The target is the YgiT-type zinc finger protein from Caldalkalibacillus thermarum.

Target sequence: MFELKANLFFGGSTAELIRQAVQAYKDRVKEEDCPHCGRKMKIDFFEEVIYTNVGDQRVEILVTNIPKHVCHPCERMVENLKLMVAIEEEVDRVIRACLKNREPFPKQIDFLDLIGMGKADLVPTQ

Starting nanobody, numbered sequentially along the chain: QVQLVESGGGLVQVGGSLRLSCVVSGSIFSPYAVGWYRQAPGKRREMVADIIRLGRTFYAGSVKGRFTISRDNAKKTSYLQMNNVKPEDTGVYYCRLPTRNSYWGQGTQVTVSS

A model of the two together, with the target as the first chain:
Amino acid sequence: MFELKANLFFGGSTAELIRQAVQAYKDRVKEEDCPHCGRKMKIDFFEEVIYTNVGDQRVEILVTNIPKHVCHPCERMVENLKLMVAIEEEVDRVIRACLKNREPFPKQIDFLDLIGMGKADLVPTQ
Amino acid sequence: QVQLVESGGGLVQVGGSLRLSCVVSGSIFSPYAVGWYRQAPGKRREMVADIIRLGRTFYAGSVKGRFTISRDNAKKTSYLQMNNVKPEDTGVYYCRLPTRNSYWGQGTQVTVSS
């Protein structure tokens, strides 16, 4: 399947096939049960100030629209620590690209822009 | 409503130690980052230390090796352990939650005497 699609659509470029497949992938955030009370958690969107370094300077970047599972009855949020590490790494890549291109780096980054999706793609309304 | 309350300030001798605490209330989750800042009279407020949820820490050069930041996520509390204090450490110490508009505590006075 992989080599057949690469040759049919991308001139044998497996790298281009992978890039296109990742861009096309869209899914909903899975429902999770609260580990404390067992009720279905909702998805809320959060802002986080992410730290990165430019040389010796600590730089603060606001990342918006991070989806997190929340149990409102328990007042608990379930952290996805692997996602938070990945967000830090992606912010660092964005800032490094700005420096390479001699562009001002953003004060704010929308997580949804980083993944090419909208809120409705992640969490269906009613 | 998010509120921050610092405590543990006071008078300390040069070379002594002091531990500051910051309790966060009114939030449904533990903040990603917590910071400690200080302000001496007539000077700008400066960063002292930051800690993020995964435990990574950042220190101002003037306090590195002498101060230690830590956090207890279950208690929603951050600590600043100040060791080998110097006269230049005198000031009002604030905790901060870095958000869009940042939340600050009211501050706790630390005075280093010789």

All structures and outcomes here are computed predictions, with no experiment behind them.

What does R96→N/R100→N do to the nanobody? These CDR3 arginines form salt bridges with the target's E60 and E47, respectively, though R96 also sits near the target's like-charged R58. The pair is expected to hurt, and no reliable binding pose emerges. Asparagine is short and neutral, so the lost charge pairs probably outweigh any relief from repulsion. The starting design remains the template, the best design so far and the base for the next swaps.

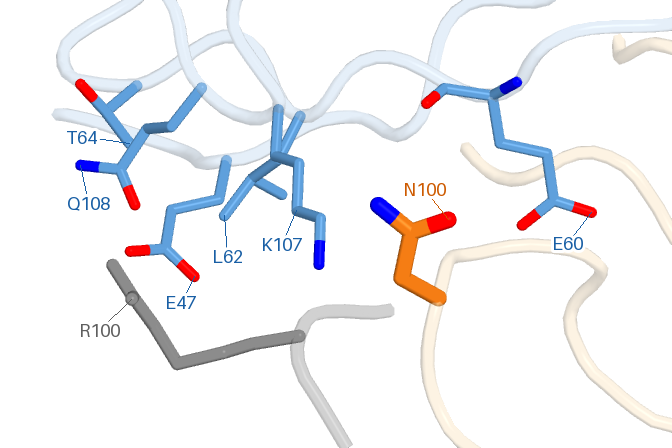
R100→N overlaid on the template's pose near target E47 and L62, with the old side chain gray, the new one orange and target residues blue. Dashes in these pictures mark polar contacts in a single prediction; the text counts only contacts that most of the models share.

How about D50→V/R56→S in CDR2? D50 rests against the target's Y51 and pairs with its R58, while R56 pairs with target E88. This is a poorer predicted binder, with no dependable placement. Neither valine nor serine can form a salt bridge, which may explain it.

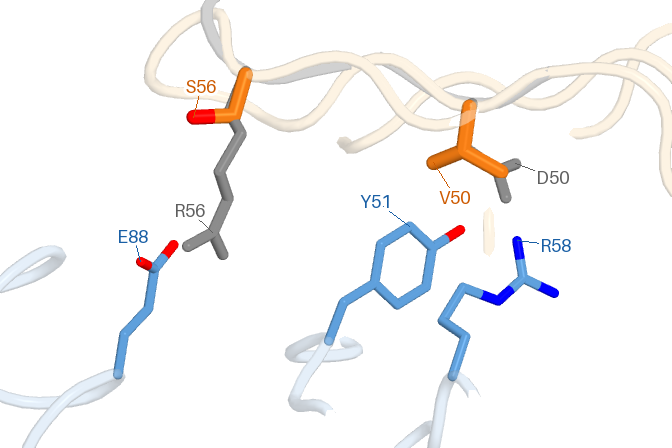
D50→V/R56→S overlaid on the template's pose, with target Y51, R58 and E88.

Does L54→F/R56→T suit the target's helix, where L54 leans on L81 and R56 reaches E88? The swaps are expected to hurt, leaving the pose uncertain. Threonine gives up the charge pair, and a rigid phenyl ring may fit less well than leucine.

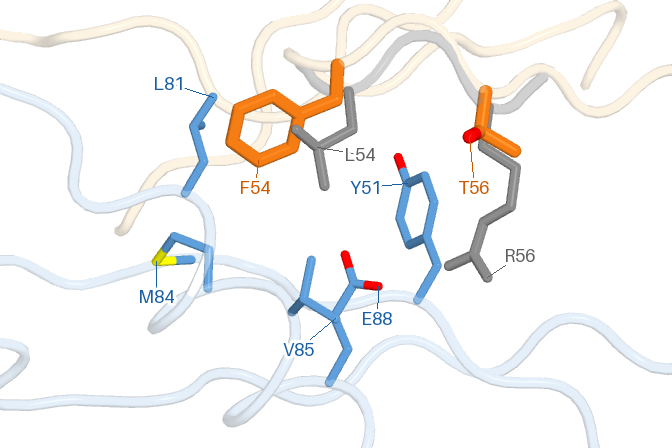
L54→F/R56→T overlaid on the template's pose, near target L81 and E88.

What happens with T99→S/R100→P in CDR3? T99 only grazes the target's V49, while R100 holds the bridge to E47. Predicted binding is poorer, and the complex cannot be placed reliably. Proline removes the charge and restricts the backbone, either of which could matter.

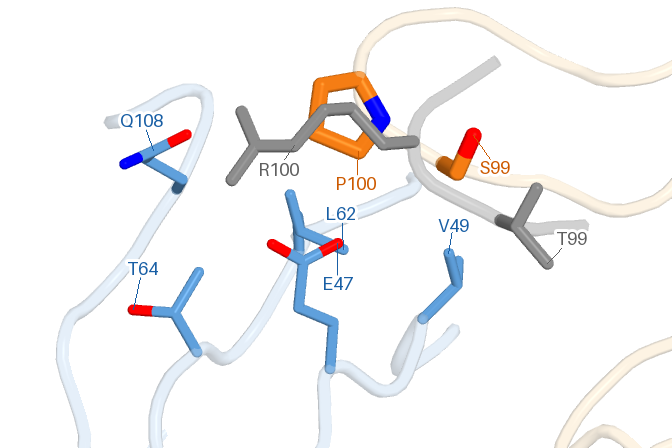
T99→S/R100→P beside target E47, V49 and L62.

And F29→Y/T99→M? In CDR1, F29 lies against the target's F46 and M77, while T99 has just its light touch on V49. The result is a better predicted binder and becomes the template. Y29 keeps both partners, adds target V70, E75 and R76, and hydrogen-bonds to H72. Nearby, the nanobody's S27 bonds to E75 and its S30 makes backbone bonds with E75 and M77, although its Y32 loses packing on E48, I50 and M84. M99 still only brushes V49. The contacts suggest that tyrosine helps by adding a polar tip to the ring, but the swaps are not tested apart.

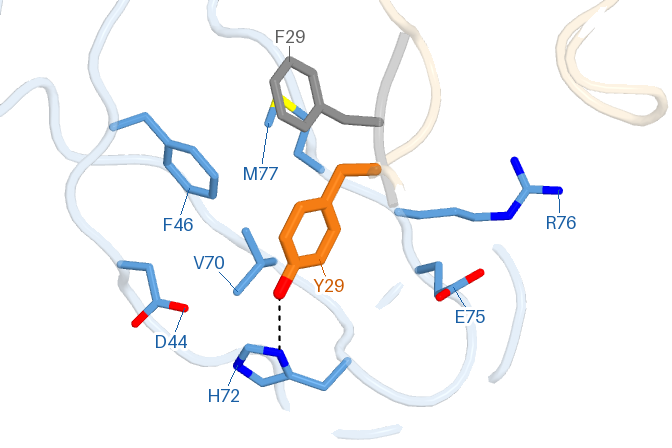
F29→Y among target F46, V70, H72, E75, R76 and M77.

What comes of A33→Y/F58→Y, at CDR1 and CDR2 positions with no steady target contact in this template? The pair is expected to hurt. Y33 just grazes target E48, and Y58 finds no lasting partner. The nanobody's R53 moves from target M77 to L81, M84 and E88, while its S27 loses the bond to E75 and its Y29 loses V70. The added bulk may shift the loops without earning enough in return.

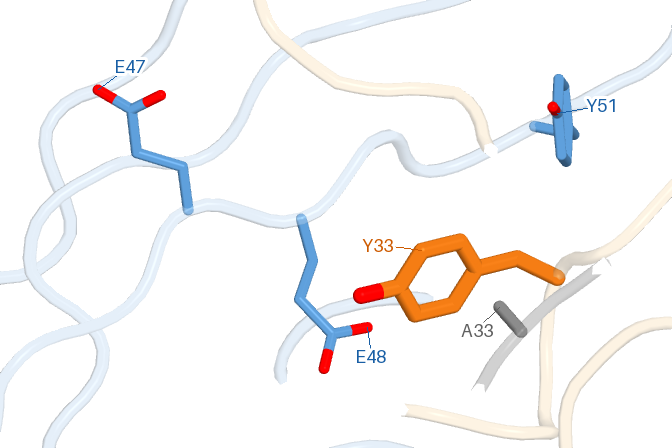
A33→Y near target E47, E48 and Y51.

How does A33→Y/M99→T fare, enlarging the idle alanine and undoing the methionine that brushes target V49? It is a much poorer predicted binder, with no trustworthy pose. The ring may be hard to accommodate in these surroundings, or methionine may matter more than it appears.

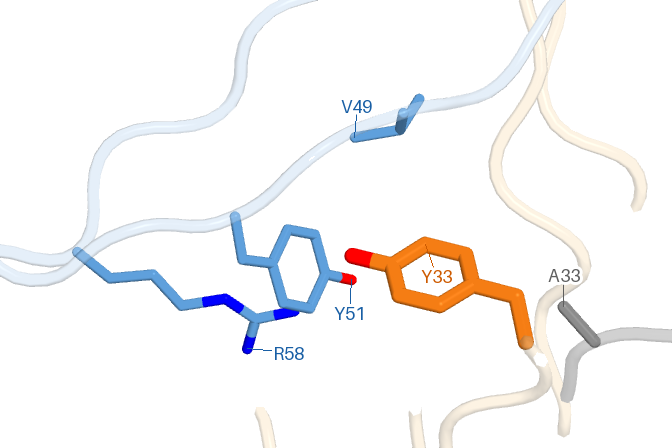
A33→Y with target V49, Y51 and R58.

What about F58→Y/M99→T, given that F58 has no steady partner and M99 only skims target V49? This too is expected to hurt. Y58 remains unengaged, and T99 lightly touches target E47, V49 and L62. These contacts do not explain the decline.

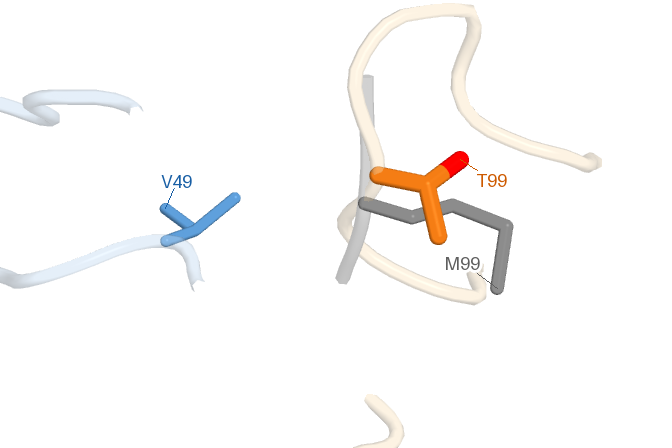
M99→T beside target V49.

What is the effect of Y29→S/R56→H? Y29 fills the target patch around F46 and M77, and R56 pairs with E88. The swaps are expected to hurt badly, and no clear pose survives. Serine probably leaves the patch uncovered, while histidine is shorter than arginine and mostly uncharged at neutral pH.

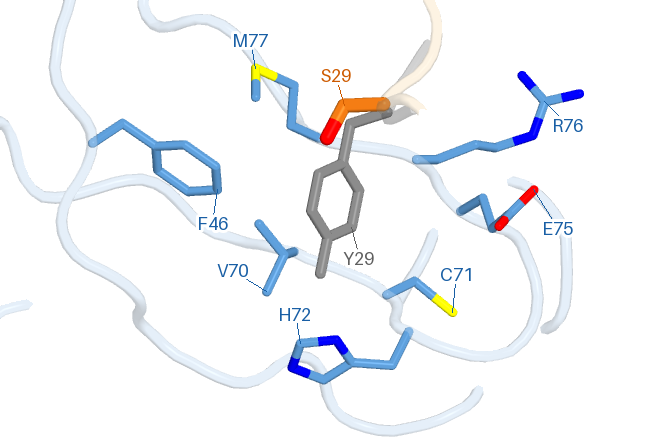
Y29→S overlaid on the template's pose, amid target F46, V70, H72 and M77.

Does CDR2 take to I52→G/L54→F? I52 just brushes the target's E88, and L54 sits against E79 and L81. Predicted binding is far poorer, with the placement unresolved. Glycine may loosen the loop, and phenylalanine again may be an awkward fit.

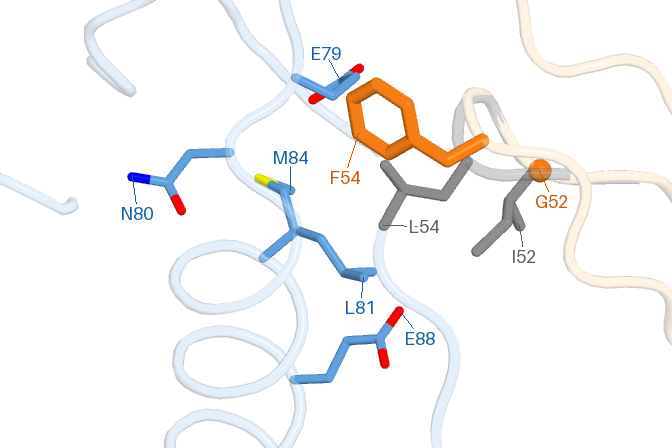
I52→G/L54→F overlaid on the template's pose, near target E79, L81 and E88.

What does S30→L/P31→W bring to CDR1? The backbone of S30 bonds to that of target E75 and M77, and P31 lightly touches M77. It yields a much poorer predicted binder that lacks a settled pose. Two bulky side chains and the loss of proline's rigidity could disturb the close backbone pairing.

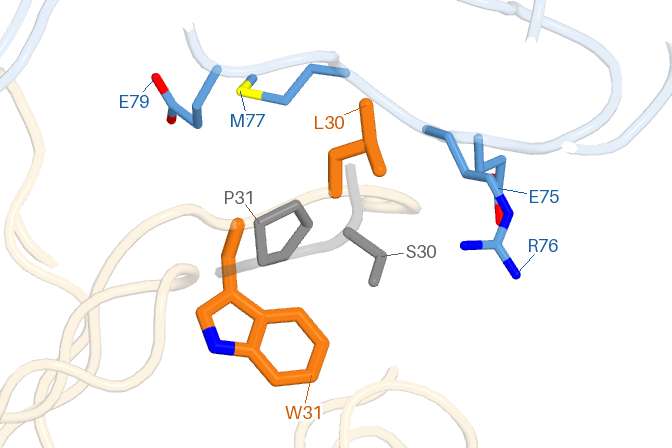
S30→L/P31→W overlaid on the template's pose, along target E75, R76 and M77.

And S30→D/R96→K, changing that same backbone-bonded serine and the arginine paired with target E60? A large loss in binding is predicted, again without a reliable pose. Aspartate puts negative charge near target E75, and lysine, though positive, lacks arginine's broad hydrogen-bonding head. Either could be responsible.

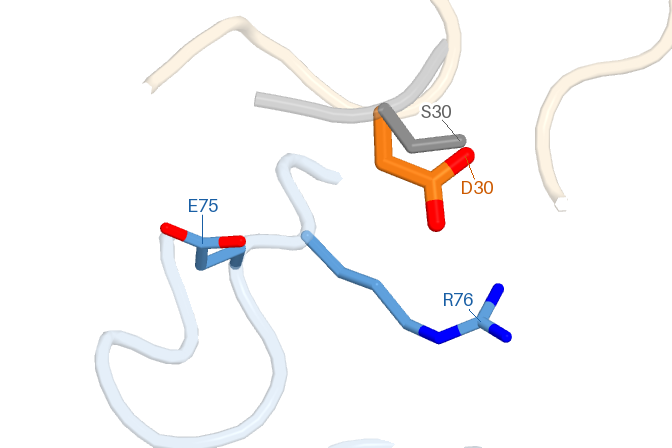
S30→D overlaid on the template's pose, next to target E75 and R76.

How does CDR3 respond to P98→A/R100→S? P98 rests on the target's V49, while R100 pairs with E47, lies along L62 and hydrogen-bonds to Q108. The swaps are expected to hurt severely, and the pose becomes uncertain. Both shrink the side chain, probably sacrificing packing as well as a salt bridge.

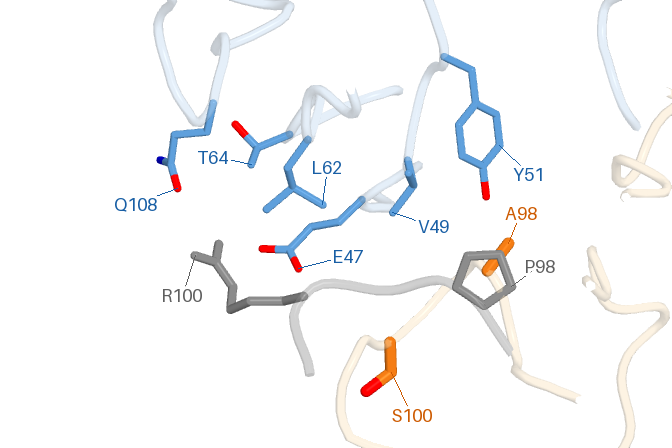
P98→A/R100→S overlaid on the template's pose, with target E47, V49, L62 and Q108.

What follows from Y29→W/R56→Y, replacing the ring in the target's F46 patch and the arginine at its E88? The variant is a poorer predicted binder. W29 retains only M77 and Y56 has no steady partner, although the nanobody's D50 and F58 gain contact with target Y51. Tryptophan seems the wrong shape for the patch, and tyrosine cannot replace the charge.

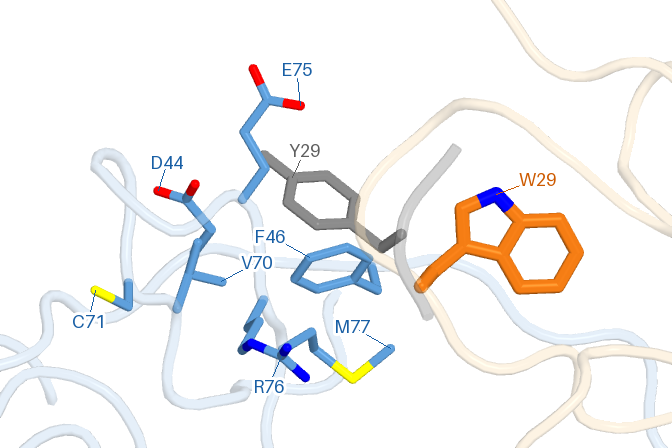
Y29→W near target F46, V70 and M77.

What about A33→Y/I52→S, where A33 has no steady contact and I52 only grazes target E88? This is a far better predicted binder and becomes the template. Y33 now packs against target I50 and Y51 and hydrogen-bonds to E88. The nanobody's Y32 regains E48 and I50 and adds a backbone bond to E48, while its S27 and S30 lose their bonds to E75 and its Y29 loses H72. S52 itself has no steady target contact. Since A33→Y fares worse in both pairings that keep I52, the smaller serine plausibly makes room for the ring.

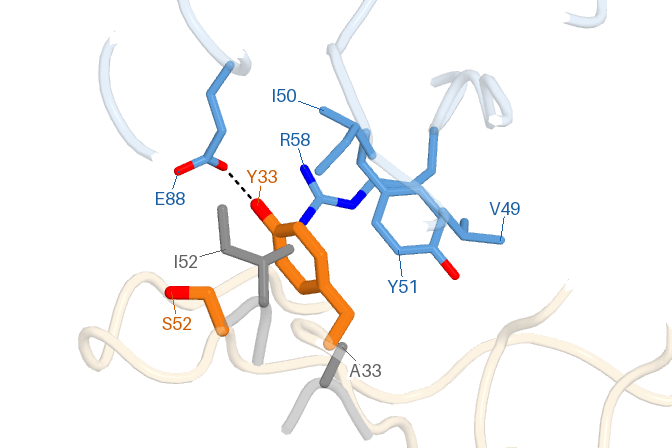
A33→Y/I52→S with the old nanobody overlaid on the new pose, by target I50, Y51 and E88.

How does this template handle R96→N/M99→I? The nanobody's R96 now bonds to target Y51 as well as pairing with E60, and M99 still skims V49. The pair is expected to hurt greatly, with no credible pose. Asparagine probably cannot sustain those links, and branched isoleucine may also alter the loop.

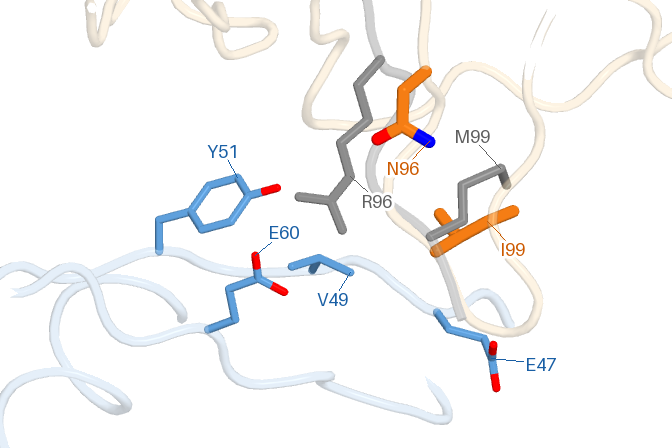
R96→N/M99→I near target V49, Y51 and E60.

What happens on reverting Y33→A/M99→T? Y33 engages target I50, Y51 and E88, whereas M99 hardly touches V49. Predicted binding falls sharply and the pose is unresolved. With position 52 already small, removing the ring likely leaves a hollow, though threonine may share the blame.

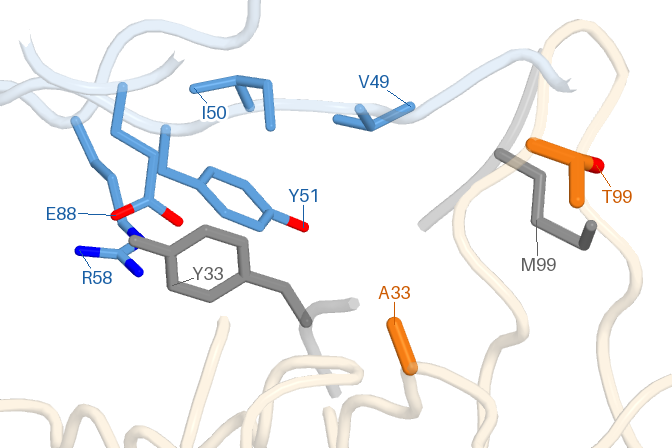
Y33→A/M99→T with target V49, I50, Y51 and E88.

Where does R56→L/R96→T lead? The first arginine pairs with target E88, and the second holds E60 and Y51. It leads to a poorer predicted binder, sitting in a different pose. L56 makes a backbone hydrogen bond to target N53, and T96 has no steady contact. The two salt bridges may have been helping to fix the orientation.

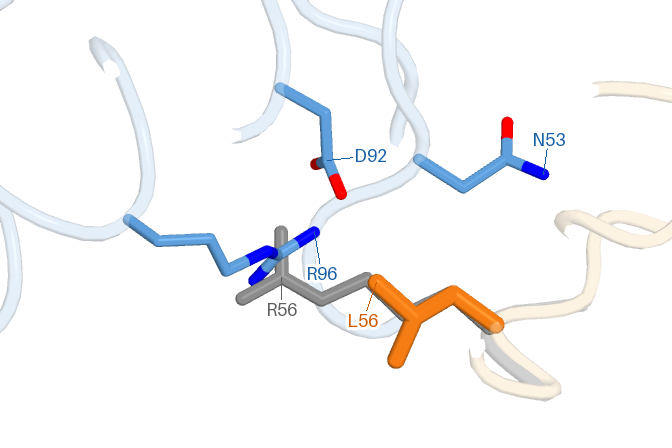
R56→L with the old nanobody overlaid on the new pose, near target N53 and D92.

What does R53→Q/F58→W do in CDR2? R53 pairs with target E48 and E79 but lies near the positive K68, and F58 rests on target N53 and R58. Predicted binding is about the same, so the template stays. Q53 packs against E79, W58 keeps only target R58, and the nanobody's Y32 loses I50. Relief from repulsion may offset the lost salt bridges.

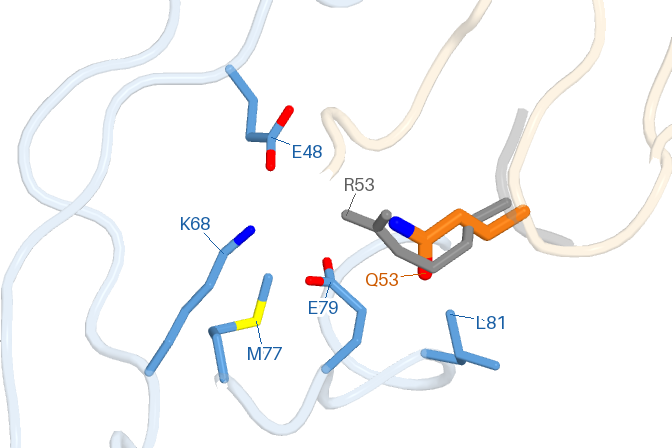
R53→Q among target E48, K68 and E79.

The best design overall carries F29→Y/A33→Y/I52→S/T99→M. It has a confidently modelled interface and is a far better predicted binder than the start.

Final sequence: QVQLVESGGGLVQVGGSLRLSCVVSGSIYSPYYVGWYRQAPGKRREMVADISRLGRTFYAGSVKGRFTISRDNAKKTSYLQMNNVKPEDTGVYYCRLPMRNSYWGQGTQVTVSS

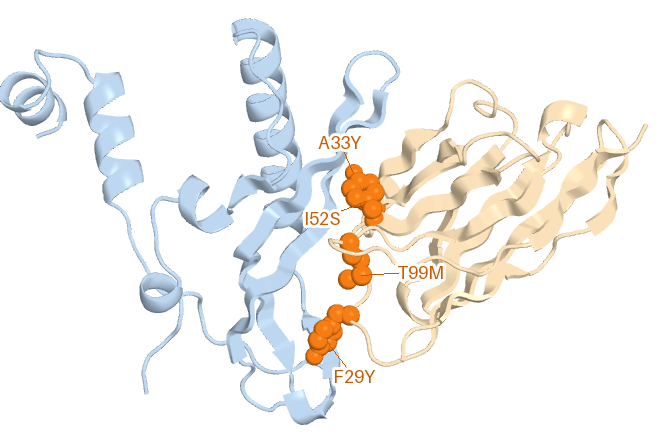
The final complex, with the target pale blue, the nanobody pale orange and side chains that differ from the start as orange spheres.

For this target, the predictions favor tyrosines in CDR1 backed by well-placed charges, with the caveat that every swap is judged as part of a pair. The nanobody's Y29 covers the target's F46 and M77, while Y32 and Y33 lie on the strand from E48 to Y51 and both hydrogen-bond to E88. Y33 appears to need a small neighbor such as serine at 52.

Around that core, they favor nanobody arginines at 56, 96 and 100, facing target E88, E60 and E47, and aspartate at 50, facing target R58. Leucine at 54 and proline at 98 supply compact packing on target L81 and V49. Methionine at 99 is worth keeping, though its contacts do not show why, while 53 and 58 tolerate glutamine and tryptophan together.

The predictions argue against replacing those three arginines, putting serine or tryptophan at 29, adding bulk or negative charge at 30, using phenylalanine at 54 or tyrosine at 58, and placing a ring at 33 without making room for it.